# Editing a minibinder against a DUF1508 domain-containing protein

The target was a DUF1508 domain-containing protein from an unclassified Chryseobacterium.

Target sequence: MNNNYNIVITETPSGYYNFILKNDKSSLLFSENYTSRSGCNNGAESLKINAKKISNYTSLKNQTKYFFIVKAANGQILAQSKKYESESKLRNEIEKIILIFENNISIINE

Starting binder: MSLLEKLFDLLDRAMEAAGISMQRRIALDEALELSPGNRDAFRRIVRRHLSPEERRRVRRAFEEQVRGLPGEEADELRFELGRYIGGDEER

This is the structural model for those sequences.
């Protein structure tokens, strides 16, 4: 168990819900906004399953920065990463995140 | 960080704050990667993917992002935003 990452569900000021893979220092994955806490929980549980398999990761570039997304089996986008400066850093972060999910990960409702 | 890197970082945050869904932001990024290189192509792709109302919300959210920056830097970013997503009829 390295760096104490958890999936944290929060309610936004506008009444939506989202989840973030984070610890005290870093936020690594960010979900879509959900209209319900139960939908957000289902998405977070789906992330726990799908983020373990590298085949569910897609690398992308936003003009100047690199990022990736994690998809569910049906192709639905579950989360996007923060932005990285290079493809090699992106690849290293994907490997790190897979290892995080191979360990015991909690979903915390705030 | 270069001016353009900062522009695109703030623009991404502005789209999120404007309520453009993650799936739509990613679809836009994919379309832009297929047509790299110039402001006119960028603007056309943005207009194809975002409605006029959505573009107004994005511009408003972007202004909130730059309001806390030093005035010269904020003005440069406002100018560059207009070149990438602004409407021709507004100039």
């Amino acid at each position: 168990m390295n760096n104490n990452y958890n999936i944290v569900i929060t309610e936004t000021p506008s009444g939506y819900y989202n989840f973030i893979l984070k610890n005290d220092k870093s936020s690594l994955l960010f979900s879509e906004n959900y209209t319900s806490r139960s939908g957000c929980n289902n998405g977070a549980e789906s992330l726990k399953i799908n983020a373990k398999k590298i085949s569910n990761y897609t690398s992308l570039k936003n003009q100047t920065k690199y990022f990736f997304i994690v998809k569910a089996a049906n192709g639905q986008i579950l989360a996007q990463s923060k932005k990285y400066e290079s493809e090699s850093k992106l690849r290293n972060e994907i490997e790190k995140i897979i290892l995080i999910f191979e360990n015991n990960i909690s979903i915390i409702n705030e | 960080m270069s001016l353009l890197e900062k522009l695109f970082d703030l623009l991404d945050r502005a789209m999120e704050a404007a309520g453009i869904s993650m799936q739509r932001r990613i679809a836009l990024d994919e379309a832009l990667e297929l047509s790299p290189g110039n402001r006119d192509a960028f603007r056309r792709i943005v207009r194809r993917h975002l409605s006029p109302e959505e573009r107004r919300r994005v511009r408003r959210a972007f202004e909130e992002q730059v309001r806390g920056l030093p005035g010269e830097e904020a003005d440069e970013l406002r100018f560059e935003l207009g070149r990438y997503i602004g409407g021709d009829e507004e100039r």

All structures and changes in binding described here were predicted by computation, not measured.

## Step 1: R25Y/D29A

R25Y/D29A, in the binder's second helix, was predicted to improve binding and became the incumbent, the design on which further edits were made. Arg25 had only grazed target Gln80, whereas Tyr25 packed against target Phe67. Asp29 had touched that ring and hydrogen-bonded to target Asn62; Ala29 made little contact. Binder Asp12 gained a hydrogen bond to Asn62, and binder Ile26 and Glu33 reached target Leu60, while binder Gln23 lost a backbone hydrogen bond to target Glu32. Replacing charges with less polar groups plausibly suited Phe67, though neither edit was tested alone.

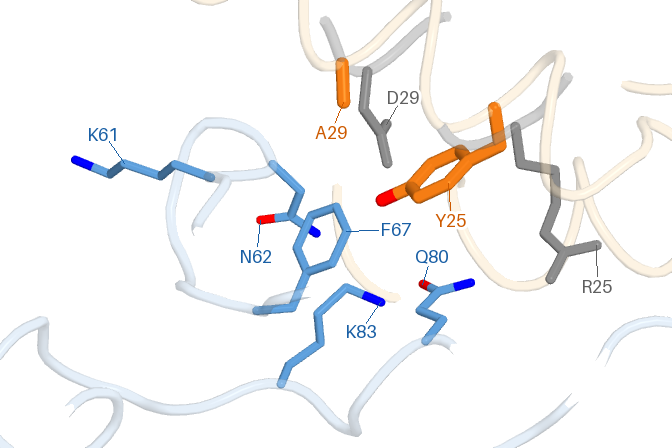
R25Y/D29A, with old side chains gray, new ones orange, and target Lys61, Asn62, Phe67, Gln80 and Lys83 blue. In every panel, a dashed line is a polar contact in that particular model; some don't hold up in repeat predictions, and the text doesn't count them.

## Step 2: E5F/E33H

E5F/E33H was expected to hurt binding badly. Glu5, in the binder's first helix, had rested on target Thr64 near the like charge of Glu85. Binder Glu33 had touched target Leu60 and hydrogen-bonded to the Lys61 backbone. The variant could not be placed reliably, so its contacts were unknown.

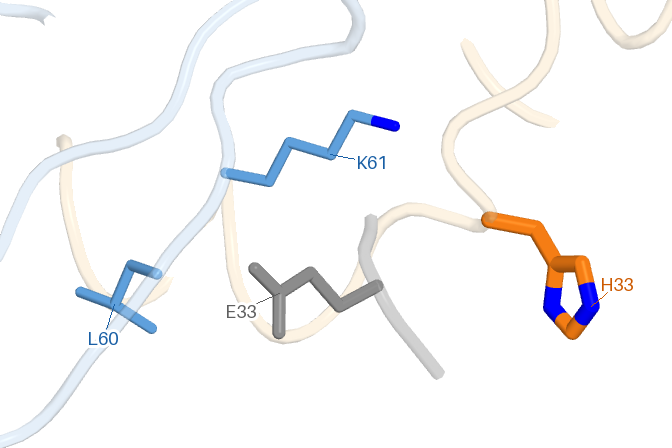
E33H overlaid on the incumbent's pose, beside target Leu60 and Lys61.

## Step 3: M22S/E30I

M22S/E30I was predicted to impair binding severely. In the binder's second helix, Met22 had lain against target Ser31, Glu32, Ile77 and Gln80, and Glu30 against target Leu60. No dependable complex emerged; serine may have been too short to cover methionine's patch.

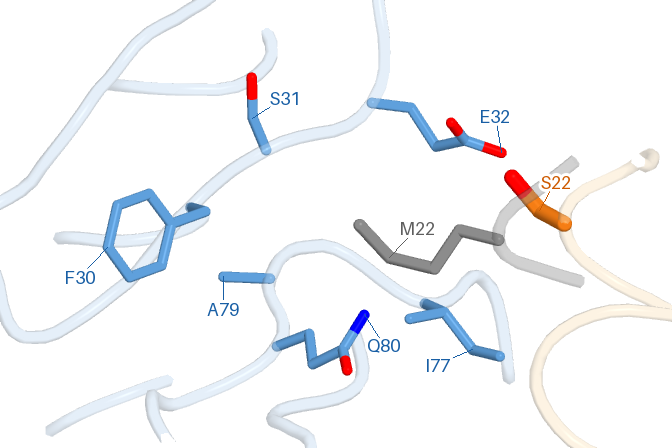
M22S overlaid on the incumbent's pose, with target Ser31, Glu32, Ile77 and Gln80.

## Step 4: M22H/E33Q

With M22H/E33Q, predicted binding was greatly impaired, and the binder's position became uncertain. A rigid, polar histidine may have fitted poorly where flexible Met22 had lain, although the binder's Glu33 contacts with target Leu60 and Lys61 were also at stake.

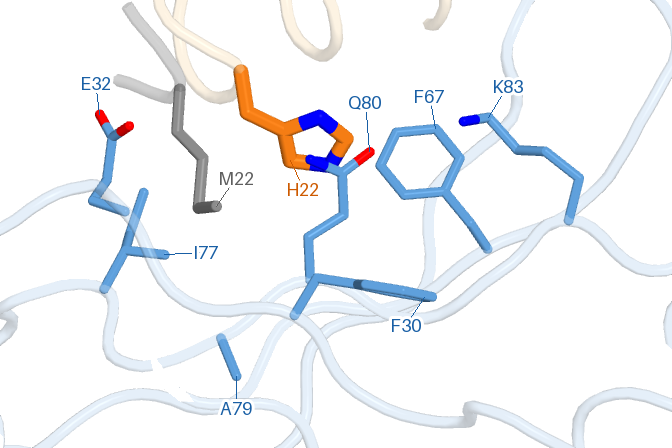
M22H overlaid on the incumbent's pose, near target Glu32, Ile77 and Gln80.

## Step 5: Y25W/L32S

Y25W/L32S was expected to hurt binding considerably, and gave no trustworthy pose. Binder Tyr25 had packed against target Phe67, while Leu32 had only brushed target Gln63. Tryptophan may have been too bulky, or serine may have destabilized the helix.

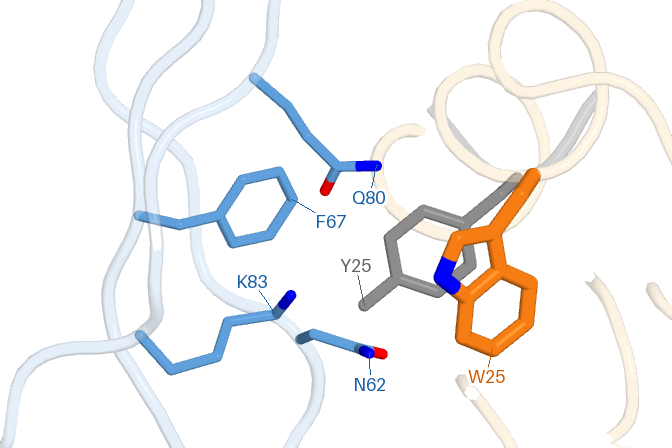
Y25W with target Asn62, Phe67, Gln80 and Lys83.

## Step 6: E33K/F42Y

E33K/F42Y was predicted to improve binding greatly, and both edits joined the incumbent. Binder Glu33 had contacted target Leu60 and the Lys61 backbone; Lys33 instead hydrogen-bonded to the backbone of target Ser59. In the binder's third helix, Tyr42 leaned on target Gln63 as phenylalanine had. Binder Ala29 settled against target Phe67, while Met22 lost touch with target Ile77. Lysine's long hydrogen-bond donor may have suited a carbonyl on the target strand, but the gain belonged to the pair.

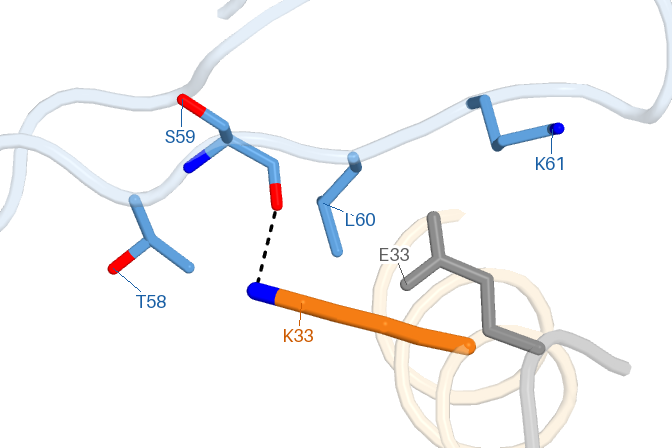
E33K with target Thr58, Ser59, Leu60 and Lys61.

## Step 7: A29S/E30R

A29S/E30R was expected to hurt binding. Binder Ala29 had packed against target Leu60 and Phe67, but serine merely skimmed the target. Binder Glu30 had touched Leu60 and formed a salt bridge with target Lys71; arginine put a positive charge near that lysine, presumably repelling it. The hydrogen bond from binder Lys33 also disappeared.

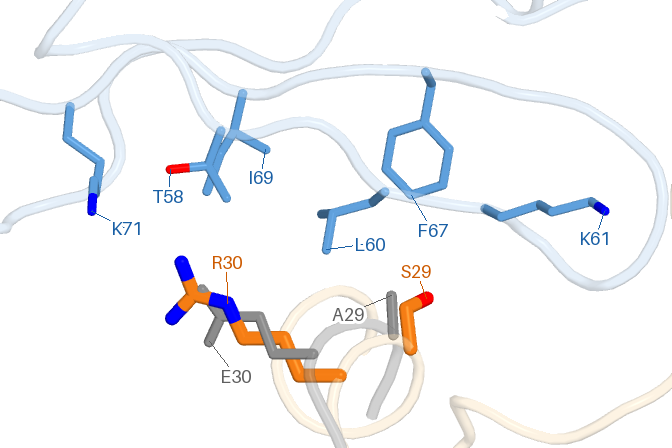
A29S/E30R with target Leu60, Lys61, Phe67 and Lys71.

## Step 8: E5N/M22N

For E5N/M22N, the prediction was sharply impaired binding, with no reliable placement. Binder Glu5 had touched target Thr64, and Met22 had covered target Ser31, Glu32 and Gln80. Like serine and histidine, asparagine suggested that polar groups were poor substitutes for this methionine, though each came with another edit.

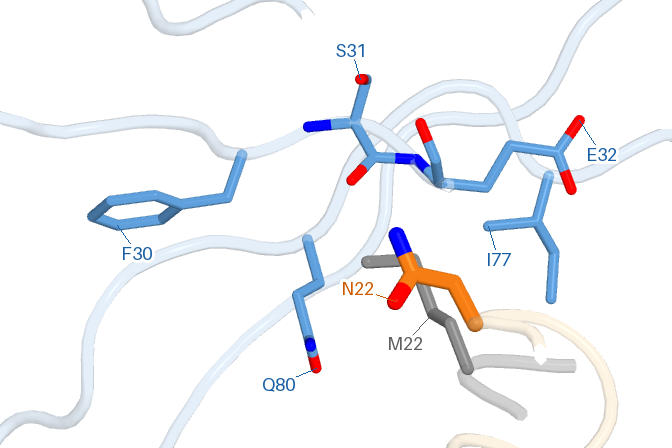
M22N with target Ser31, Glu32, Ile77 and Gln80.

## Step 9: E30R/K33R

E30R/K33R was predicted to impair binding. Binder Arg30 again faced target Lys71 with a like charge in place of a salt bridge. Arg33 lost lysine's bond to target Ser59 and found no lasting partner, and binder Ala29 lost its packing against target Phe67. The recurrence supported a preference for negative charge at binder position 30.

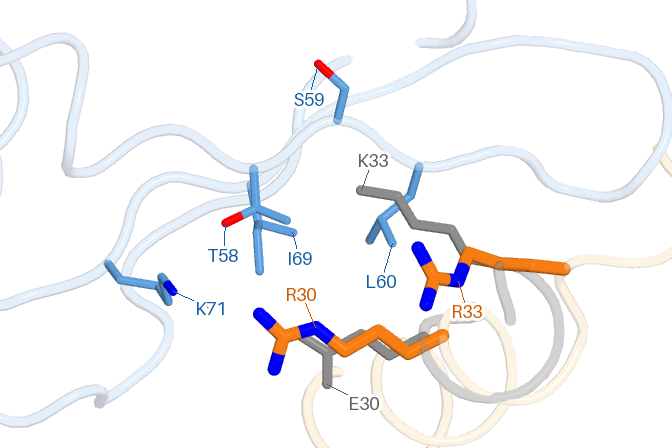
E30R/K33R with target Ser59, Leu60 and Lys71.

## Step 10: E5M/F8R

E5M/F8R was expected to hurt binding severely. Binder Glu5 and Phe8 had rested on a target loop, at Thr64 and Gln63 respectively. Losing the ring's flat packing surface may have mattered, but there was no credible complex to inspect.

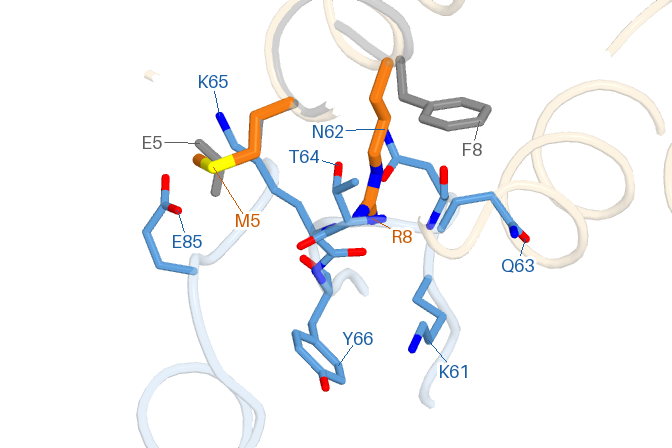
E5M/F8R overlaid on the incumbent's pose, with target Gln63, Thr64 and Glu85.

## Step 11: F8L/K33G

F8L/K33G greatly impaired predicted binding and left the pose unresolved. Leucine replaced the binder's ring against target Gln63, while glycine removed the side chain that had reached target Ser59 and may have loosened the helix.

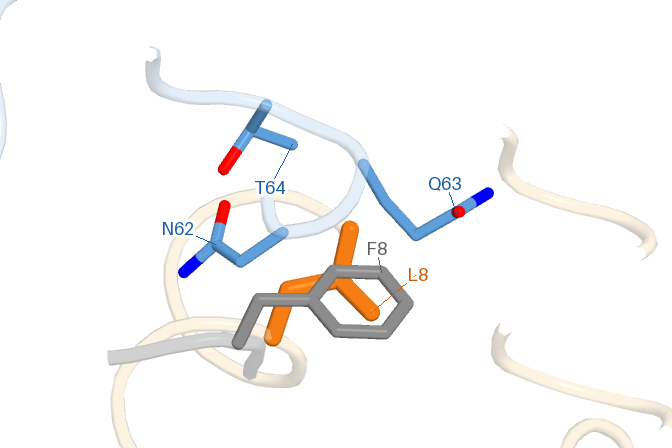
F8L overlaid on the incumbent's pose, beside target Asn62, Gln63 and Thr64.

## Step 12: L4I/E30A

L4I/E30A was expected to hurt binding badly, and no arrangement was convincing. Binder Leu4 had scarcely met target Thr64, so removal of the Glu30 salt bridge to target Lys71 seemed the likelier cause, though it was not isolated.

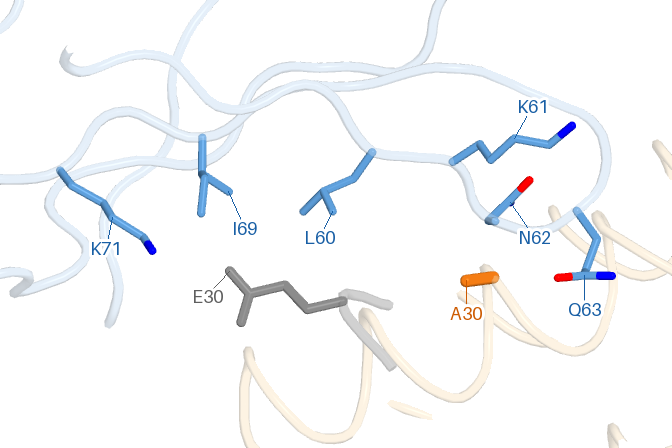
E30A overlaid on the incumbent's pose, with target Leu60, Ile69 and Lys71.

## Step 13: E5A/D12S

E5A/D12S was predicted to impair binding heavily. Binder Asp12 had packed against and hydrogen-bonded to target Asn62, and had paired with target Lys83. The new contacts could not be established, but serine lacked the charge for that salt bridge, and alanine offered target Thr64 less surface.

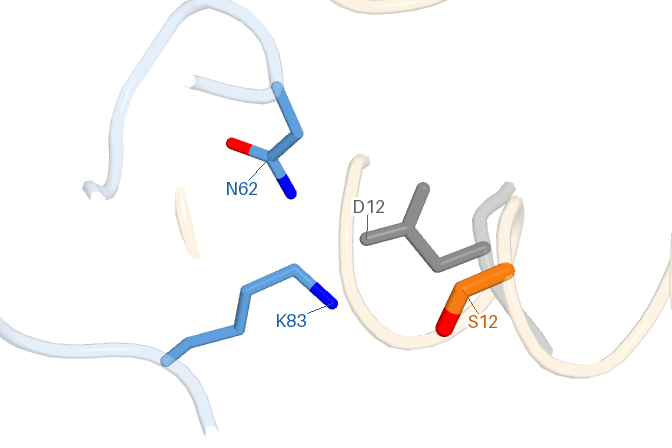
D12S overlaid on the incumbent's pose, with target Asn62 and Lys83.

## Step 14: F8Y/D9E

F8Y/D9E was expected to hurt binding greatly, and the binder had no secure placement. Its Phe8 had lain on target Gln63, and its Asp9 had formed a salt bridge with target Lys65. These contacts did not explain so large a loss from such conservative edits.

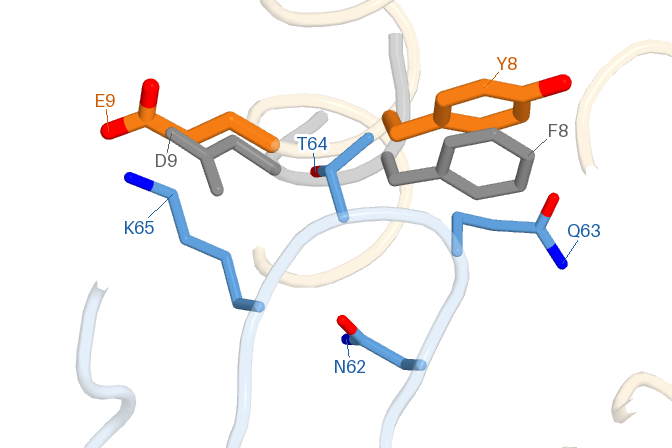
F8Y/D9E with target Asn62, Gln63, Thr64 and Lys65.

## Step 15: D12N/I26W

With D12N/I26W, modelled binding was severely impaired and the pose was doubtful. Binder Ile26 had nestled among target Leu60, Phe67, Ile69 and Ile77, where tryptophan may not have fitted. Asparagine also removed the charge that had paired with target Lys83.

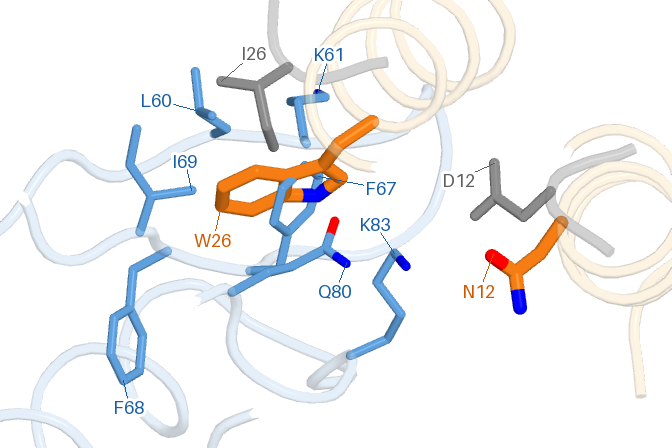
D12N/I26W overlaid on the incumbent's pose, with target Leu60, Phe67, Ile69 and Lys83.

## Step 16: E5Q/F8Q

E5Q/F8Q was predicted to impair binding sharply, and yielded no dependable complex. Any relief from removing the binder's charge near target Glu85 was outweighed, perhaps by loss of the ring against target Gln63.

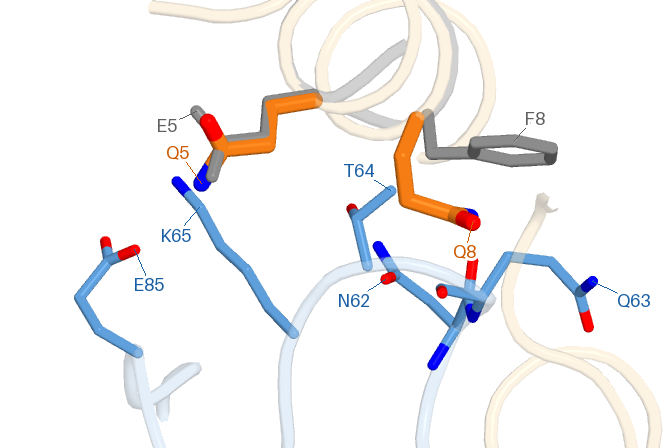
E5Q/F8Q overlaid on the incumbent's pose, with target Gln63, Thr64 and Glu85.

## Step 17: L4E/E30Y

L4E/E30Y was expected to hurt binding severely, leaving the new contacts uncertain. Tyrosine could not have reproduced the binder's salt bridge to target Lys71, and glutamate put a charge where Leu4 had grazed target Thor64.

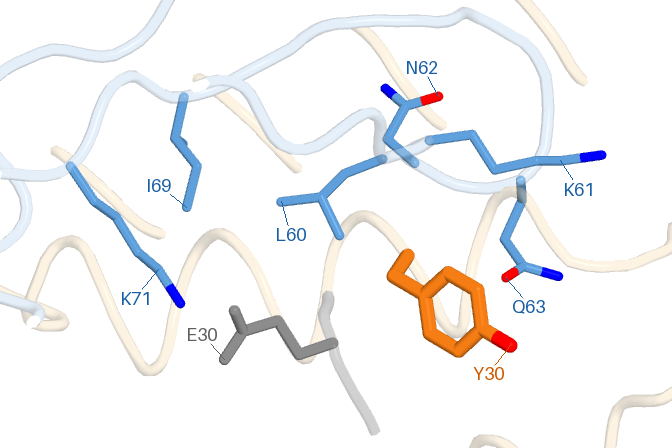
E30Y overlaid on the incumbent's pose, with target Leu60, Ile69 and Lys71.

## The final design: R25Y/D29A/E33K/F42Y

The incumbent from step 6 was the best design overall, and its edits were together predicted to improve binding greatly over the start.

Final binder: MSLLEKLFDLLDRAMEAAGISMQRYIALAEALKLSPGNRDAYRRIVRRHLSPEERRRVRRAFEEQVRGLPGEEADELRFELGRYIGGDEER

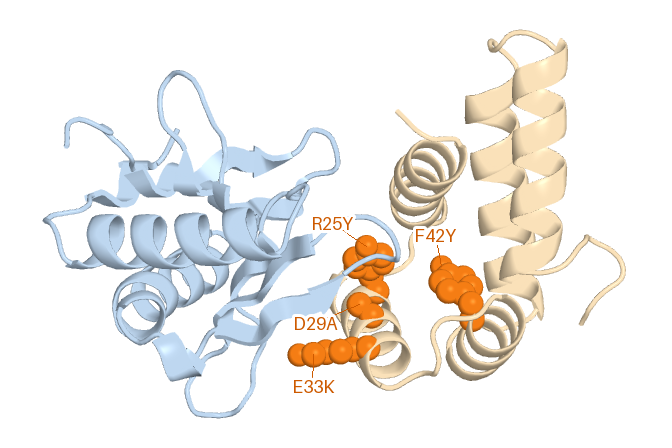
The final complex, with the target pale blue, the binder pale orange, and side chains that differ from the start as orange spheres.

The predictions favored a binder whose second helix covered the target's hydrophobic strand surface around Leu60, Phe67 and Ile69 with an aromatic Tyr25, a medium-sized aliphatic Ile26 and a small Ala29. Nearby, the binder's flexible Met22 lay against target Ser31, Glu32 and Gln80, while its Phe8 and Tyr42 rings met target Gln63. Around this packing, the favored binder offered acids to the target's lysines (Asp9 to Lys65, Asp12 to Lys83 and Glu30 to Lys71), and its Lys33 reached the backbone of target Ser59.

The predictions disfavored binders that removed or reversed those acidic charges, made position 22 or 29 polar, put tryptophan at 25 or 26, or replaced Phe8 or Lys33, even with similar residues. No variant replacing binder Glu5 helped, despite its nearness to target Glu85. Because every step paired its edits, these preferences for individual positions remained inferences.